Engineer: The target is an antitoxin Xre-like helix-turn-helix domain-containing protein: MNSASTATVLAEAVLNTADLLGLSQTQLATVMGLDLASMNQIEISAVLEPASAHGEAGLLLIRLYQSLSTLTGDDSEWIDYFMNAFNTATDGIPIQQIQTREGLEKVLMVVEALNNR

The starting minibinder is: MSSAEEIYRELKEIIAEYRDAVIAGAPEEELERIIERWRRVAREYIGVAPPEDREEVREILGELPKDPFLVGVLMIKVARMAKRFIEALRRQ

Analyst: Every structure and binding outcome discussed here is computed, not measured.

Engineer: Step 1 changes the binder's I to K at position 23. Is that expected to enhance or reduce affinity?

Analyst: It is expected to reduce it. I23, in helix 1, rests against the target's E77 and Y81. Lysine could in principle pair with the glutamate, but the variant has no reliable placement, perhaps because nonpolar packing matters more here. The starting design remains the parent.

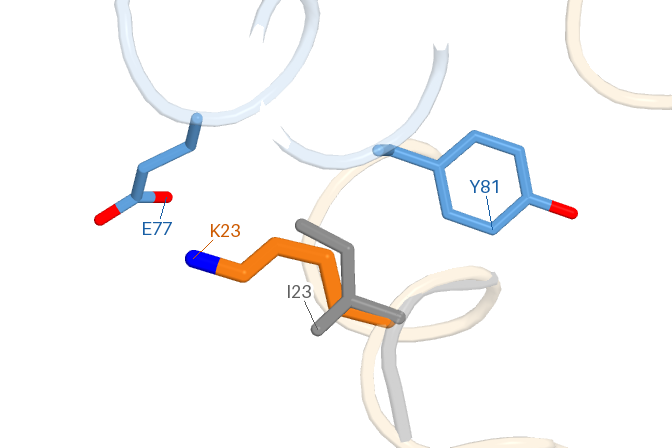
I to K at position 23, overlaid on the parent's pose, with the old side chain gray, the new one orange and target E77 and Y81 blue. Only one of the repeated predictions is pictured each time, with dashes for its possible hydrogen bonds; the text goes by what most predictions agree on, which may be fewer bonds.

Engineer: With R to N at position 19, does the binder hold on more tightly?

Analyst: Seemingly not; its predicted grip loosens greatly. R19 forms salt bridges with target D75 and E77 and lies against E77 and W78. Short, neutral asparagine probably cannot replace that reach and charge, though its contacts are uncertain.

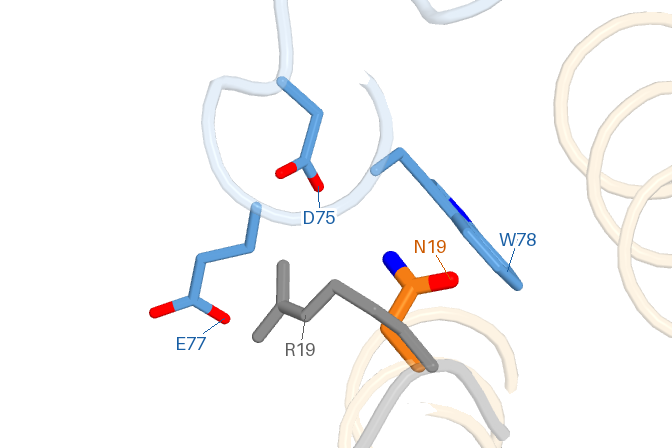
R to N at position 19, overlaid on the parent's pose beside target D75, E77 and W78.

Engineer: Would V to L at position 22, with K to E at position 66, likely compromise the hold?

Analyst: Yes, likely severely. V22 touches the target's W78 and Y81, while the binder's loop residue K66 has no lasting contact. The variant cannot be placed with confidence, and this step cannot separate the two edits.

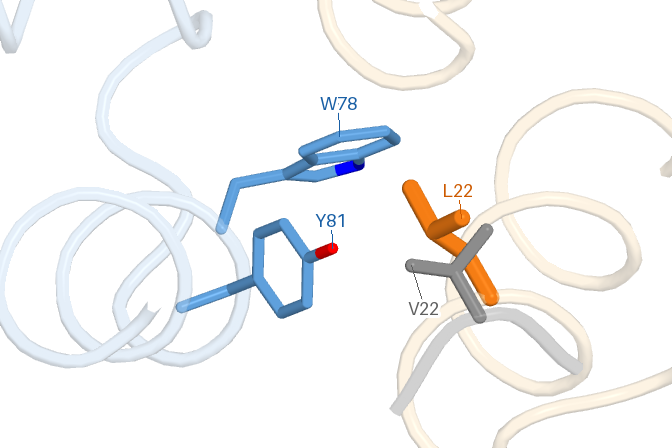
V to L at position 22, with target W78 and Y81.

Engineer: Is binding lower or higher after Y to R at position 18 and V to Y at position 22?

Analyst: Much lower, as predicted. Both original residues lean on target W78, and V22 also meets Y81. Trading a ring for a charge while adding bulk nearby may spoil that fit, but there is no dependable pose to confirm it.

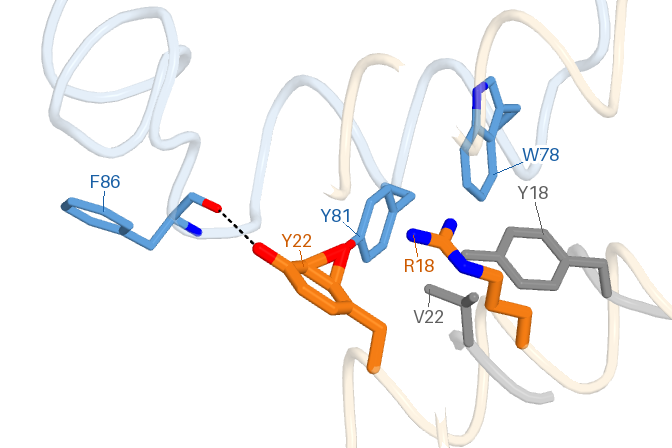
Y to R at position 18 and V to Y at position 22, with target W78, Y81 and F86.

Engineer: Would F to Y at position 69 be worth keeping?

Analyst: No, predicted binding declines sharply. F69, in helix 4, nestles among target L71, T72, W78, Y81 and F82. The tyrosine's placement is unresolved; its hydroxyl may lack room or a hydrogen-bond partner in this largely nonpolar pocket.

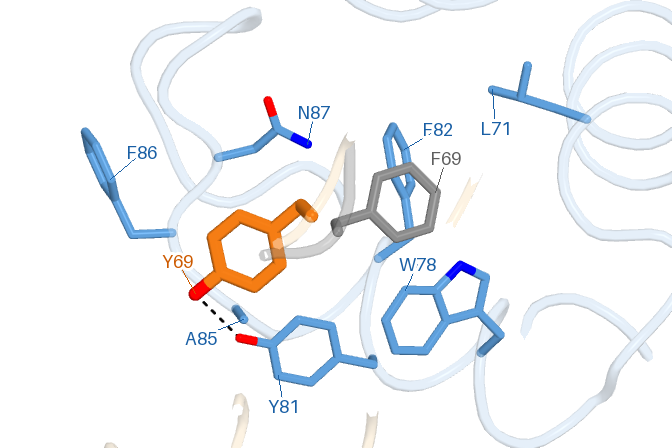
F to Y at position 69, with target residues including L71, W78, Y81 and F82.

Engineer: Is binding lost with R to H at position 19 and I to Q at position 76?

Analyst: Yes, modelled binding declines. The edits replace the arginine that bridges to the target's acids and a helix 4 isoleucine resting on target T72. Losing either charge or nonpolar surface could hurt, but the new contacts are unknown.

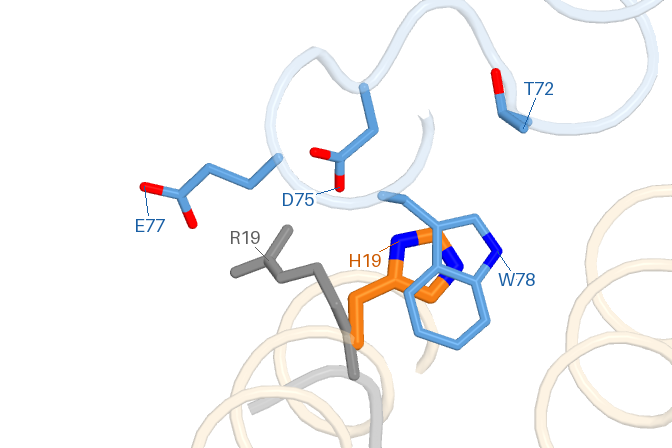
R to H at position 19, with target T72, D75, E77 and W78.

Engineer: Step 7 pairs Y to F at position 18 with G to N at position 72. Is that expected to enhance or reduce affinity?

Analyst: A large reduction is expected. Y18 lies against target W78, which the binder's G72 only grazes. No trustworthy pose emerges. Asparagine might crowd the tryptophan where glycine leaves space, or the tyrosine hydroxyl might matter.

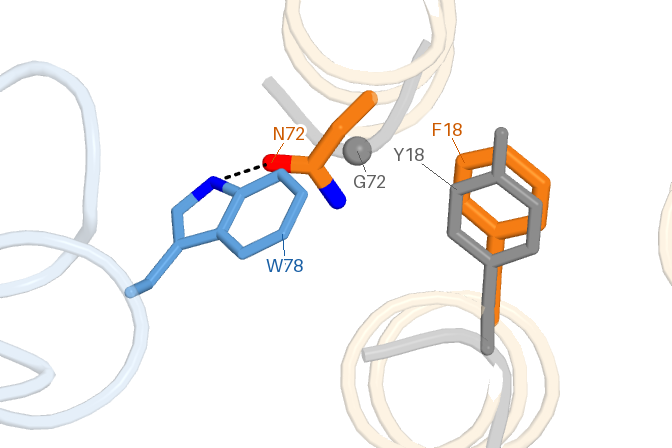
Y to F at position 18 and G to N at position 72, with target W78.

Engineer: Does the variant with I to A at position 76 and R to L at position 80 hold on more tightly?

Analyst: Seemingly not; its computed grip loosens. In the parent, I76 meets target T72, and R80 hydrogen-bonds to the backbone of target T70. Alanine offers less surface and leucine's side chain cannot make that bond, but with the pose uncertain, either could be responsible.

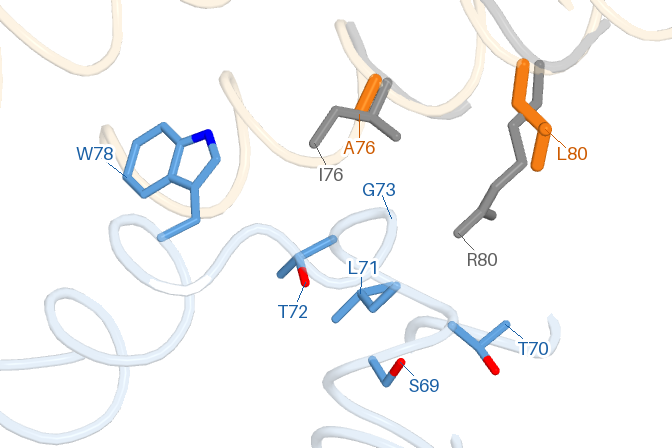
I to A at position 76 and R to L at position 80, with target S69 through G73 and W78.

Engineer: Would R to N at position 19, with R to Y at position 80, compromise the hold?

Analyst: Yes, the prediction is far weaker. The arginines behind the salt bridges and the bond to target T70 both go, and no clear pose remains. Asparagine alone does comparable harm in step 2, so this says little about the tyrosine.

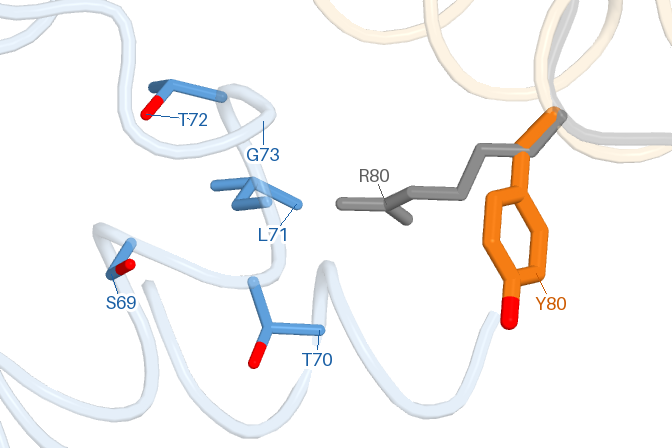
R to Y at position 80, overlaid on the parent's pose beside target S69 through G73.

Engineer: Is binding lower or higher after L to Y at position 74?

Analyst: Neither; it is predicted to be essentially the same. L74, in helix 4, has no consistent partner, whereas tyrosine hydrogen-bonds to target R117. That bond may only repay the cost of displacing water. The edit is not kept.

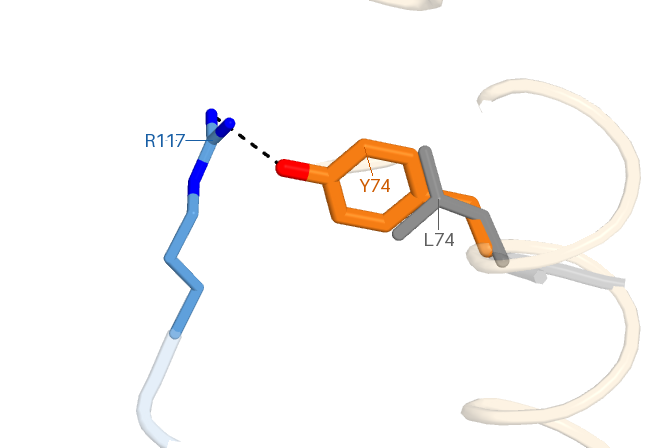
L to Y at position 74, with target R117.

Engineer: Would I to A at position 23 and E to Q at position 59 be worth keeping?

Analyst: No, computed binding falls steeply. E59, in helix 3, makes no persistent contact, so suspicion falls on shrinking I23 away from target E77 and Y81. That fits step 1, but the edits are paired and the variant's placement is unreliable.

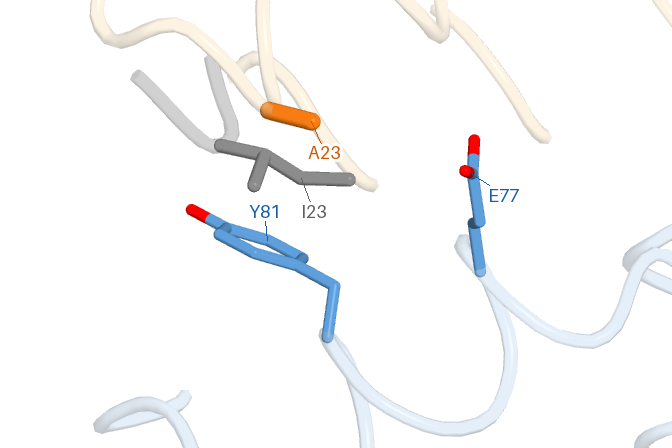
I to A at position 23, with target E77 and Y81.

Engineer: Is binding lost with E to P at position 56 and R to M at position 80?

Analyst: No, it is predicted to be preserved. Position 56, in helix 3, has no stable contact either way. Methionine gives up the bond to target T70, while binder K77 gains one to the backbone of target L114, possibly compensating. The parent is still the starting design.

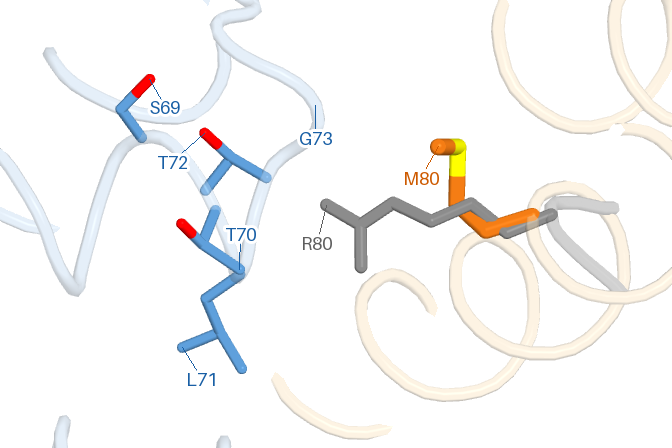
R to M at position 80, with target S69 through G73.

Engineer: Step 13 makes L to E at position 70 and K to E at position 83. Is that expected to enhance or reduce affinity?

Analyst: It is expected to enhance it greatly, and this becomes the parent. Both positions are in helix 4. E70 rests on target L114 as the leucine does, and position 83 has no regular partner before or after, so the contacts don't explain the gain. A less positive helix may suit the surface around target R117, but neither edit can be credited alone.

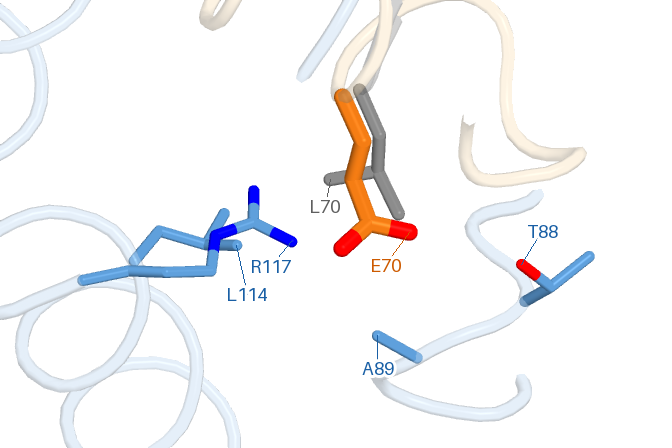
L to E at position 70, with target T88, A89, L114 and R117.

Engineer: From that parent, do E to M at position 70 and R to K at position 80 give a tighter hold?

Analyst: Seemingly not; the modelled grip loosens greatly, so both are dropped. M70 still meets target L114. K80 bonds to the backbone of target T70, where this parent's R80 only brushes T70 and G73. Since contacts survive, losing the negative charge at binder position 70 is a plausible cause, though not an isolated one.

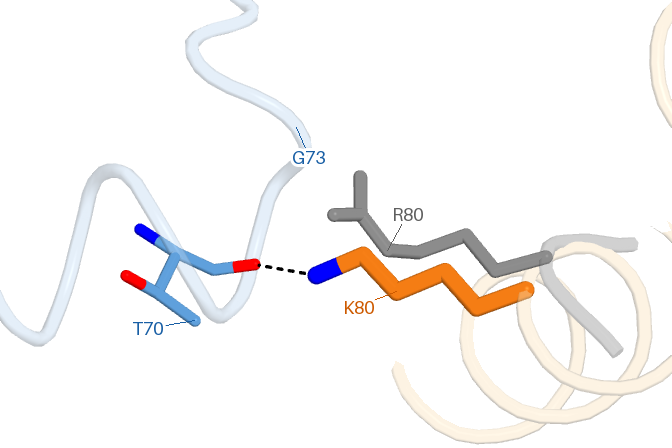
R to K at position 80, with target T70 and G73.

Engineer: Would R to H at position 19, by itself, likely compromise the hold?

Analyst: Yes, likely by a wide margin, and the parent stands. Histidine still touches target W78 but loses the salt bridges to D75 and E77, and binder Y18 also parts from W78. This suggests the acidic patch needs arginine's length and charge.

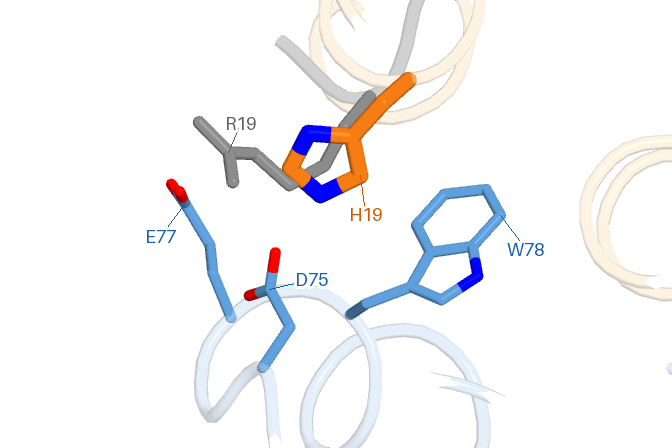
R to H at position 19, with target D75, E77 and W78.

Engineer: Is binding lower or higher after V to L at position 22 alone?

Analyst: Higher, by prediction, and the edit is kept. Leucine retains the contacts with target W78 and Y81. Elsewhere, binder I15 now reaches target W78, binder D67 meets target N87, and binder F69 meets target L114, so the slightly larger side chain may settle the whole interface. The loss in step 3 could therefore reflect K to E at position 66 or the different parent.

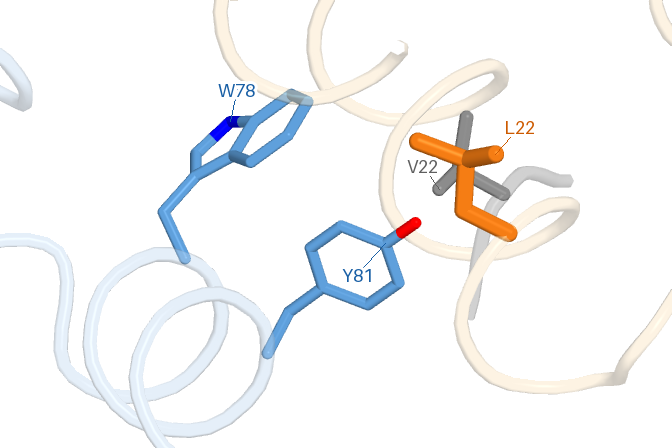
V to L at position 22, with target W78 and Y81.

Engineer: Which design is best overall?

Analyst: The one carrying V to L at position 22, L to E at position 70 and K to E at position 83. It has a confidently modelled interface and is predicted to bind far better than the start: MSSAEEIYRELKEIIAEYRDALIAGAPEEELERIIERWRRVAREYIGVAPPEDREEVREILGELPKDPFEVGVLMIKVARMAERFIEALRRQ

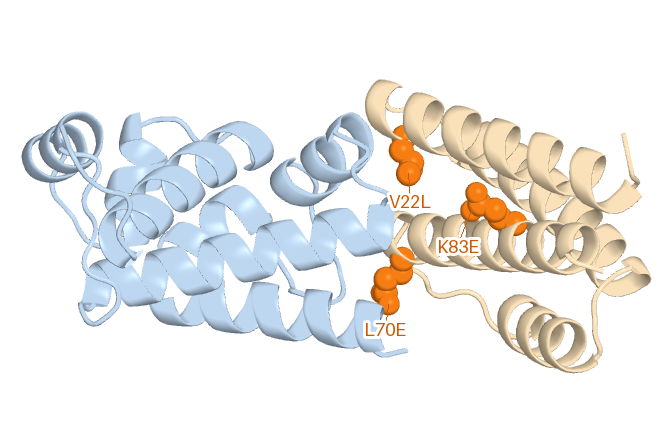
The final complex, with the target pale blue, the binder pale orange and side chains that differ from the start as orange spheres.

Engineer: What does this target want from a binder?

Analyst: The predictions favor nonpolar packing around the target's W78 and Y81, supplied by binder I15, Y18, L22, I23, F69 and I76, with a long, positive R19 reaching target D75 and E77. They also favor glutamates at binder positions 70 and 83, taken together. Binder D67, K77 and R80 hydrogen-bond to the target's backbone, although the bond from R80 appears dispensable in at least one setting.

They argue against a shorter, neutral residue at binder position 19, lysine at 23 and a hydroxyl on the ring at 69. Less certainly, because those edits come in pairs, they discourage replacing Y18, putting tyrosine at 22, shrinking I23, enlarging G72 or making position 76 small or polar.